The target was a polyketide cyclase from Alphaproteobacteria. Its binding site was a largely hydrophobic helical surface with an adjoining loop, and the binder was a helical minibinder of 84 residues.

Target sequence: MASTEFHLVTTWAVDASVQDVWRELSTPESWPDWWPSVNEVTLLRPGDESGIGAVRRMKWSTALPYDLAFNMETTRVEPLSLIEGKASGELDGTGRWTLRRDGAVCNIRYDWIVKVTKPWMVRLAVILKPVFSWNHDVVMERGRQGLVRRLARSA

Starting binder: SEPLTEEEAEELVDQMSDLHSAFTGKRRRVRRELRAAEADPDLADEAREYRSIARLAKFFIDKFPEAREEFAAELERIRRRSGQ

Structure prediction before any mutation:
């Protein structure tokens, strides 16, 4: 069982419109303003008119005592519904946001599929999997709280 | 999966020590933030978050020495086979 892939799923339910949630999630350059774990997002290459092909350098500080940096290329966009990107660099993976309106609530799903590529990390993966899962949950909960606070100021 | 080389085993022992030290430092800093947040009723949500982080960090801190011992034992076995 030397798995090199983790699939982590997070769901949020936010009392806000799909349009407001979409605006925030589709503007990663602004994430450092409300998502405490996100230190920096820099646009390296713009995408087409839908945002596809945009490449961003992302720097994160997490519950772990190490910072994480990677590039994220937007690969799929369905307005108000789905944003998908491919991560490369220190981390290889796929991130997908899916939004669904449920009355006054916006349901948000994030799929984070990470492939571990460094040989020493593969050897440690079984021991470190619960650490990485825990860290992801901490990062995502800070994001949920930050998004809720940011959207409440516009109410 | 492939057997460990001596160099890989040395690296894993070092990484477990480094992780232990880094998480210990992180927990100490988080506990300092927790004490400050507990003194301020406006920071109750932050205090709950810090408490959770500190508790979970302690859990992982306790695991790293165990893993280090396992890798150190494997390193010793490798060195005996190679005559070092």
């Amino acid at each position: 069982m030397a798995s090199t892939e983790f699939h982590l799923v997070t769901t949020w339910a936010v009392d806000a419109s799909v349009q407001d949630v979409w605006r925030e999630l589709s503007t990663p350059e602004s994430w450092p303003d409300w998502w405490p774990s996100v230190n920096e997002v820099t646009l390296l290459r713009p995408g087409d008119e839908s945002g596809i092909g945009a490449v961003r350098r992302m720097k994160w500080s997490t519950a772990l005592p190490y910072d994480l940096a990677f590039n994220m290329e937007t690969t799929r966009v369905e307005p108000l519904s789905l944003i998908e990107g491919k991560a490369s660099g220190e981390l290889d993976g796929t991130g997908r946001w899916t939004l669904r309106r449920d009355g006054a609530v916006c349901n948000i799903r994030y799929d984070w599929i990470v492939k571990v590529t460094k040989p020493w990390m593969v050897r440690l993966a079984v021991i470190l999997k619960p650490v990485f899962s825990w860290n992801h949950d901490v990062v995502m909960e800070r994001g949920r709280q930050g998004l809720v606070r940011r959207l409440a100021r516009s109410a | 999966s492939e057997p460990l080389t001596e160099e890989e085993a040395e690296e894993l022992v070092d990484q477990m020590s480094d992780l232990h030290s880094a998480f210990t430092g992180k927990r100490r800093r988080v506990r300092r933030e927790l004490r400050a947040a507990e003194a301020d009723p406006d920071l109750a949500d932050e205090a709950r978050e810090y408490r959770s982080i500190a508790r979970l960090a302690k859990f992982f801190i306790d695991k790293f020495p165990e893993a280090r011992e396992e890798f150190a034992a494997e390193l010793e076995r490798i060195r005996r086979r190679s005559g070092q």

In the starting design, binder helix 1 ran from the target's Trp120, Arg123 and Leu124 to its loop at Thr62 to Tyr66. Helix 2 lay along the target from Leu124 to Arg142. All structures and outcomes here were computed, and none was tested experimentally. Each round made one change to the template, the best design up to that point.

## Round 1: E2W

E2W was predicted to weaken binding greatly. Glu2, in the binder's N-terminal loop, had only grazed the target's Arg123, yet the tryptophan variant could not be placed reliably. Losing a negative charge near the arginine may have mattered, but so slight a contact did not explain the size of the loss.

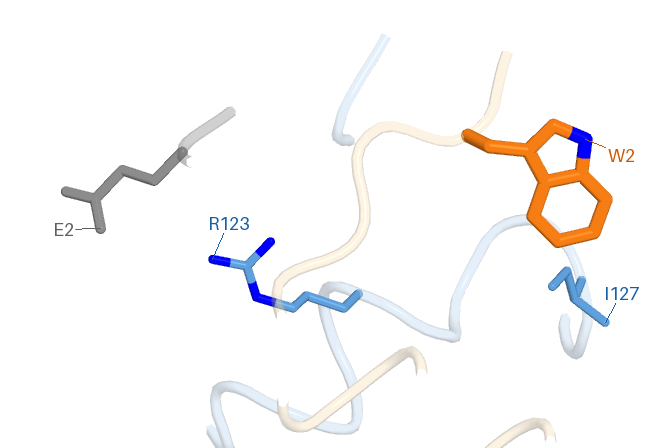
E2W overlaid on the template's pose near target Arg123 and Ile127, with the old side chain gray, the new one orange and target residues blue. Only one of the repeated predictions is pictured each time, with dashes for its possible hydrogen bonds; a bond that most other predictions lack is treated as absent in the text.

## Round 2: M16L

With M16L, computed binding went up. Both side chains rested against the target's Leu124 from helix 1, and the binder's Leu12 gained a contact with target Arg123. Leucine, being less flexible than methionine, may have filled this hydrophobic spot at a lower entropic cost. The variant became the template.

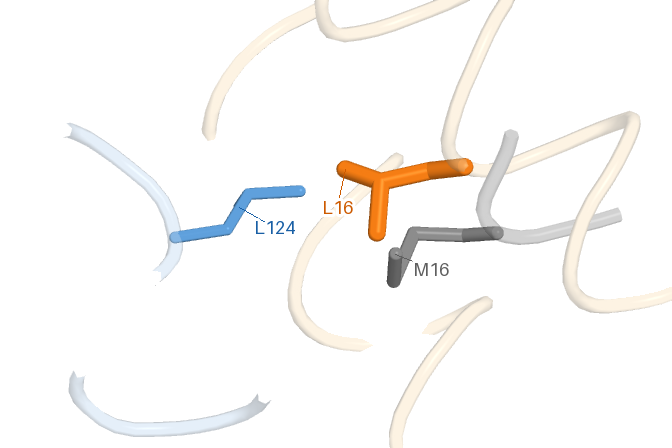
M16L beside the target's Leu124.

## Round 3: A22M

A22M brought a large predicted loss. Like alanine, methionine touched Pro65 and Tyr66 in the target's loop, but the binder's Leu19 lost its contact with that tyrosine. The longer side chain probably crowded a place where helix 1 needed to sit close.

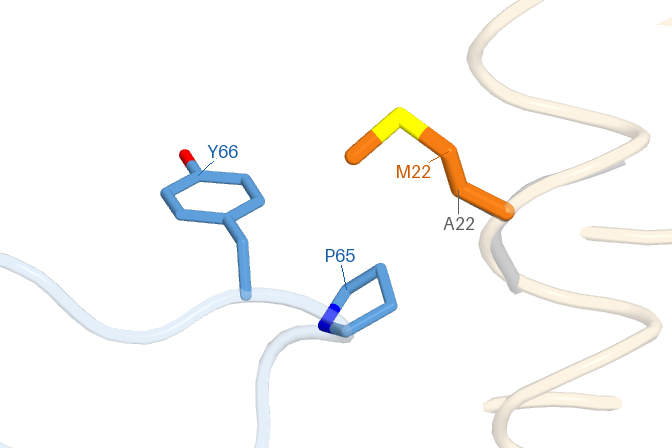
A22M beside the target's Pro65 and Tyr66.

## Round 4: F23I

F23I was predicted to destabilize the complex severely. Phe23 of helix 1 had bridged the target's loop, at Leu64 and Pro65, and its helical surface, at Val131. With isoleucine, no dependable binding mode emerged, suggesting that a shorter, branched side chain could not span this gap.

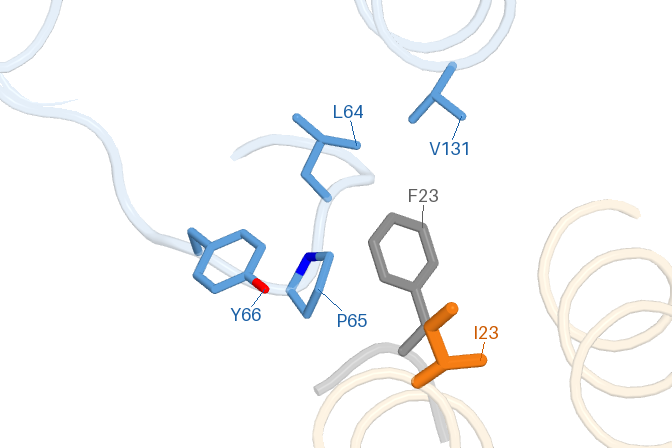
F23I overlaid on the template's pose, with target Leu64, Pro65, Tyr66 and Val131.

## Round 5: F60Y

F60Y left computed binding about the same. Phe60 of helix 2 had lain against the target's Pro130, Val131 and Trp134. Of these, tyrosine kept only Val131, but it also touched target Ile127 and hydrogen-bonded to its backbone, while binder Ile53 reached target Ala63. Gains and losses apparently balanced, and the template kept phenylalanine.

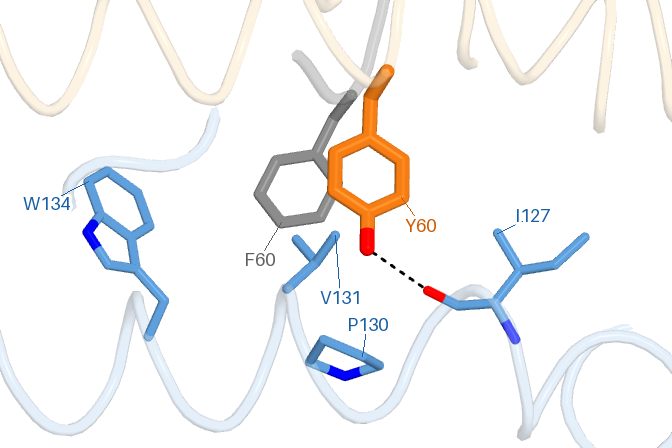
F60Y among the target's Ile127, Pro130, Val131 and Trp134.

## Round 6: K26D

Computed binding went down sharply with K26D. Lys26 of helix 1 had stretched along the target's Ala63, Leu64 and Pro65 and hydrogen-bonded to the backbone of Thr62. The variant's placement was uncertain, plausibly because aspartate offered neither the reach nor the hydrogen bond donor of lysine.

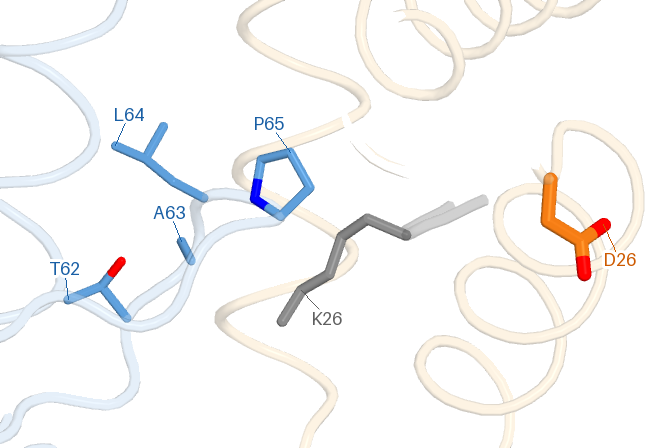
K26D overlaid on the template's pose, with target Thr62 to Pro65.

## Round 7: E49R

The E49R variant was predicted to bind worse. Glu49 of helix 2 had formed a salt bridge with the target's Arg142. The new arginine still touched that residue, but it set two positive charges side by side, likely turning attraction into repulsion.

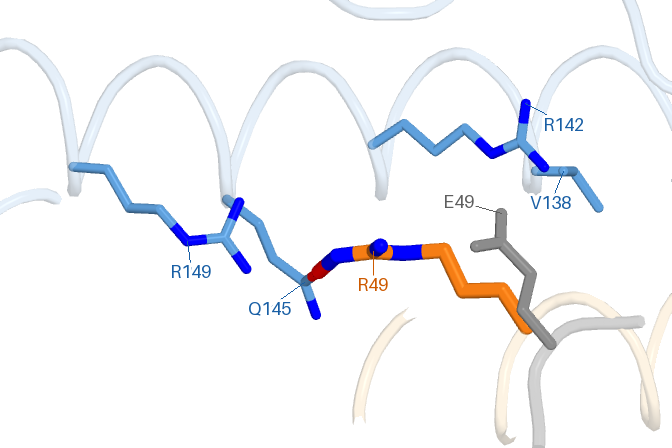
E49R with the target's Val138, Arg142, Gln145 and Arg149.

## Round 8: Q15L

Q15L was predicted to weaken binding markedly. Gln15 of helix 1 had leaned on the target's Trp120, and the leucine variant found no well-defined position. Leucine often suits an aromatic neighbor, so the contact alone did not explain this result; glutamine's shape or polar amide may have mattered.

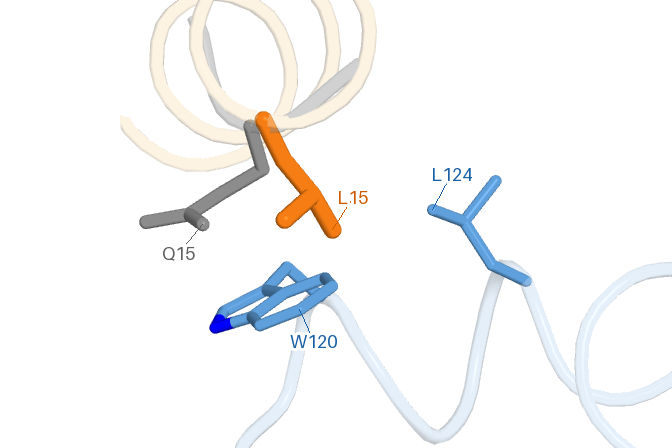
Q15L overlaid on the template's pose, with target Trp120 and Leu124.

## Round 9: L4Q

A large predicted loss followed L4Q. Leu4, in the binder's N-terminal loop, had nestled against the target's Arg123, and with glutamine the complex could not be modelled reliably. Arginine has a hydrocarbon stem beneath its charged tip, which a nonpolar side chain probably covered better.

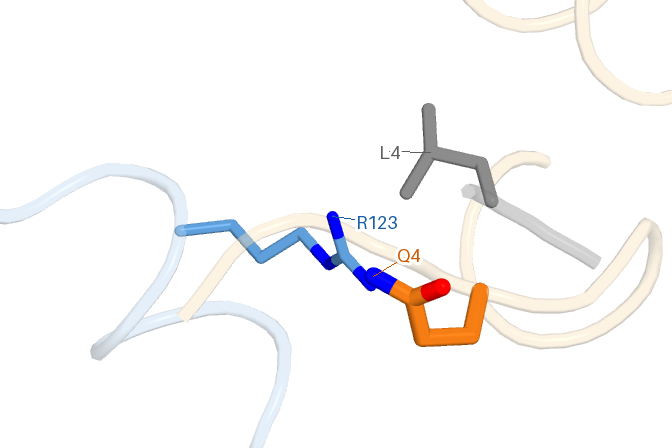
L4Q overlaid on the template's pose, with target Arg123.

## Round 10: F60V

F60V sent computed binding far down. Valine kept the target's Val131 but missed Pro130 and Trp134. Elsewhere, the binder's Ile53, Leu56 and Phe59 gained contacts, while its Phe23 left target Val131, its Phe71 left target Leu124, and its Lys26 lost the hydrogen bond to target Thr62. Removing the ring seemed to unsettle both helices.

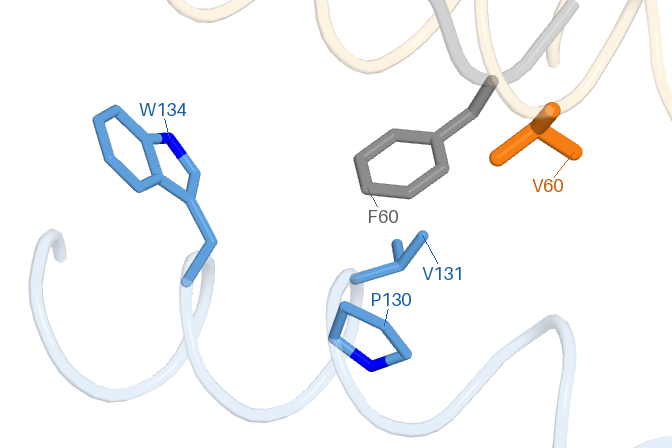
F60V with the target's Pro130, Val131 and Trp134.

## Round 11: A57L

A57L was predicted to strengthen binding. Ala57 of helix 2 had scarcely reached the target's Trp134, whereas leucine settled against it, presumably burying more of the broad indole ring. The change joined M16L in the template.

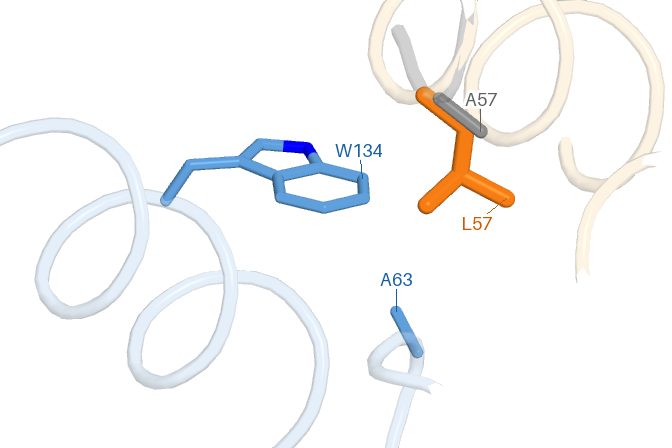
A57L with the target's Ala63 and Trp134.

## Round 12: E2D

E2D made no appreciable difference to predicted binding. In this template, binder Glu2 made a backbone hydrogen bond to the target's Arg123, and aspartate preserved it. Set beside E2W, this suggested that the position accepted an acid of either length more readily than a bulky aromatic. Glu2 was retained.

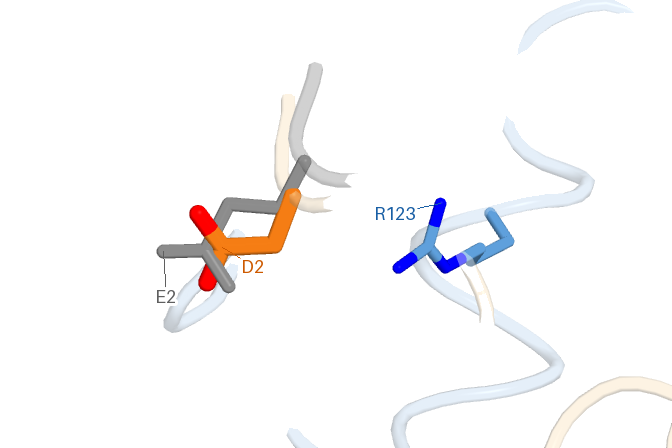
E2D beside the target's Arg123.

## Round 13: S1Y

With S1Y, the design was predicted to bind worse. The binder's terminal serine had only brushed the target's Arg123, and tyrosine made fuller contact. The contacts therefore did not account for the loss, although ordering a flexible chain end can carry a cost.

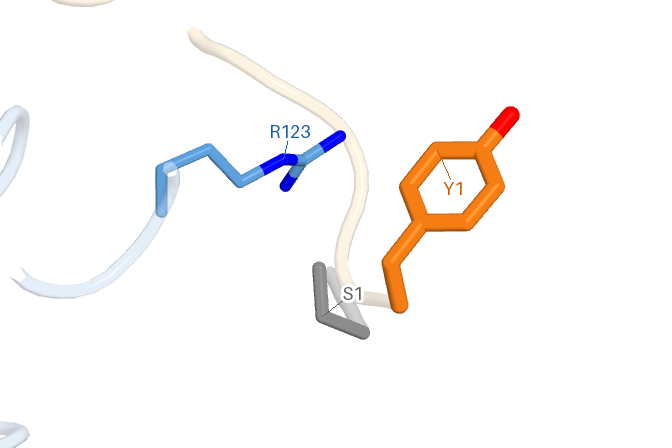
S1Y beside the target's Arg123.

## Round 14: A67I

A67I was predicted to destabilize the complex greatly. Ala67 of helix 2 had made only glancing contact with the target's Ile127, and the variant had no trustworthy placement. Isoleucine may have been too bulky for the space, or its beta branch may have suited the helix less well.

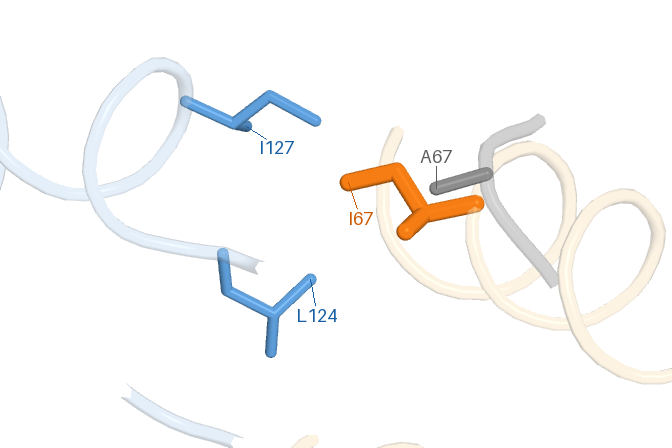
A67I overlaid on the template's pose, with target Leu124 and Ile127.

## Round 15: Q15E

Computed binding went down with Q15E. Glutamate kept the contact that binder Gln15 had made with the target's Trp120. Because the two side chains are nearly identical in shape, the likely cause was replacing a neutral amide with a charge next to the ring.

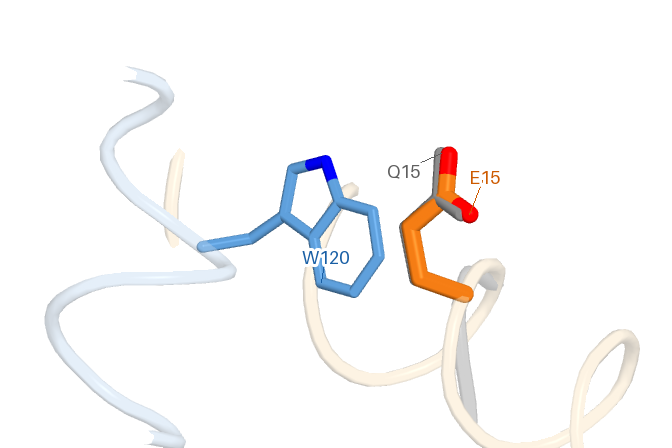
Q15E beside the target's Trp120.

## Round 16: Q15F

Q15F gave a large predicted loss. Phenylalanine met the target's Leu124 instead of Trp120. The binder's Leu4 and Glu8 now touched that tryptophan while its Glu11 left it, and its Phe64 reached target Leu128. Target Arg123 lost both its backbone hydrogen bond with binder Glu2 and its salt bridge with Glu8. The ring apparently shifted this end of the binder at the expense of its polar anchors.

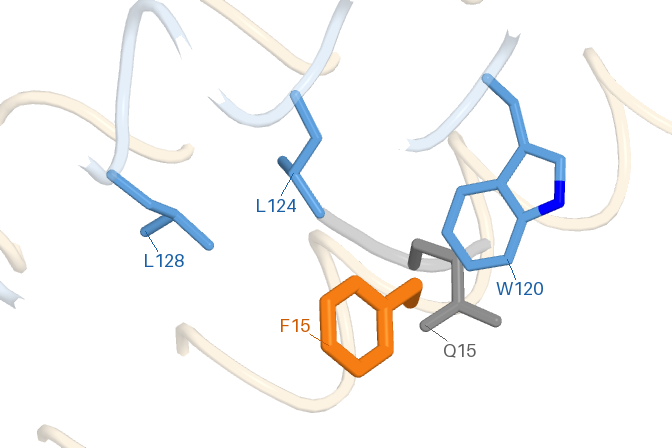
Q15F with the target's Trp120, Leu124 and Leu128.

## Round 17: L56G

L56G was predicted to strengthen binding greatly. Leu56 of helix 2 had pressed against the target's Trp134; glycine hardly met it, and binder Ile53 regained a contact with target Val138. Glycine usually destabilizes helices, and these contacts did not fully explain the gain. Removing bulk beside Leu57 may have let the helix seat better. The change was carried into the template.

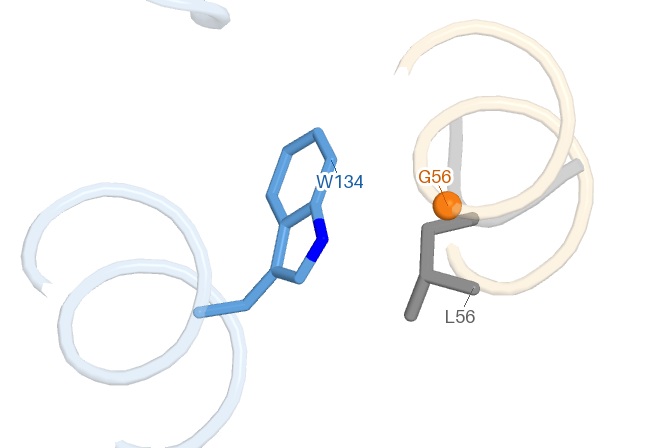
L56G beside the target's Trp134.

## Round 18: F60M

F60M was predicted to weaken binding. Methionine held the target's Val131 and Trp134 but lost Pro130. Tyrosine had also given up that proline without a net penalty, so the series suggested a preference for an aromatic ring, with methionine a partial substitute and valine a poor one.

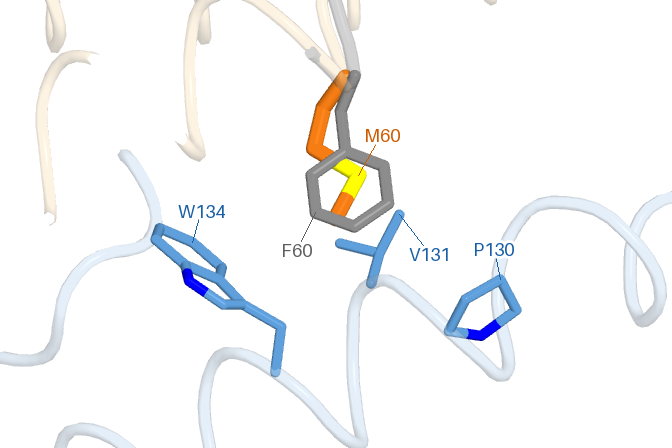
F60M with the target's Pro130, Val131 and Trp134.

## The final design

The best design came from round 17 and carried M16L, A57L and L56G. It was predicted to bind far better than the start, with a confidently modelled interface.

Final binder: SEPLTEEEAEELVDQLSDLHSAFTGKRRRVRRELRAAEADPDLADEAREYRSIARGLKFFIDKFPEAREEFAAELERIRRRSGQ

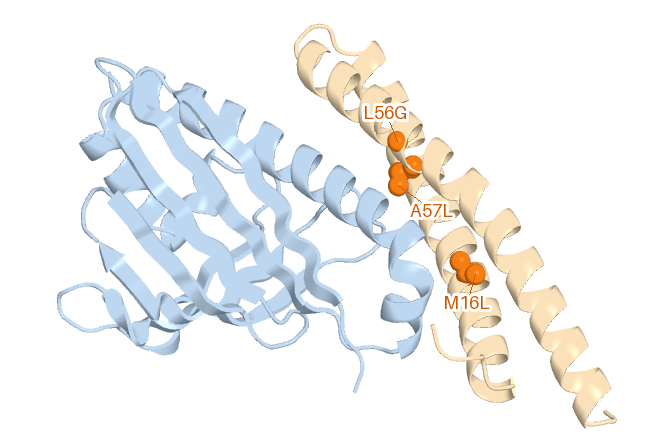
The final complex, with the target pale blue, the binder pale orange and the side chains that differ from the start as orange spheres.

## What the target wanted from a binder

The predictions favored a hydrophobic center, with binder Leu16 on target Leu124, Phe23 between the target's loop and Val131, Leu57 on target Trp134, and an aromatic ring at binder position 60. Small residues were preferred nearby: alanine at binder positions 22 and 67, and glycine at 56, at least alongside Leu57.

Around this center, they favored the binder's neutral Gln15 against target Trp120, its long Lys26 reaching the target's loop backbone, and its acidic Glu49 opposite target Arg142. The target's Arg123 was best served by the binder's nonpolar Leu4 and acids at positions 2 and 8.

The predictions disfavored reversing the charge at binder position 26 or 49, adding bulk at 1, 2, 22 or 67, making position 4 polar, replacing Gln15, and removing the ring at 23 or 60.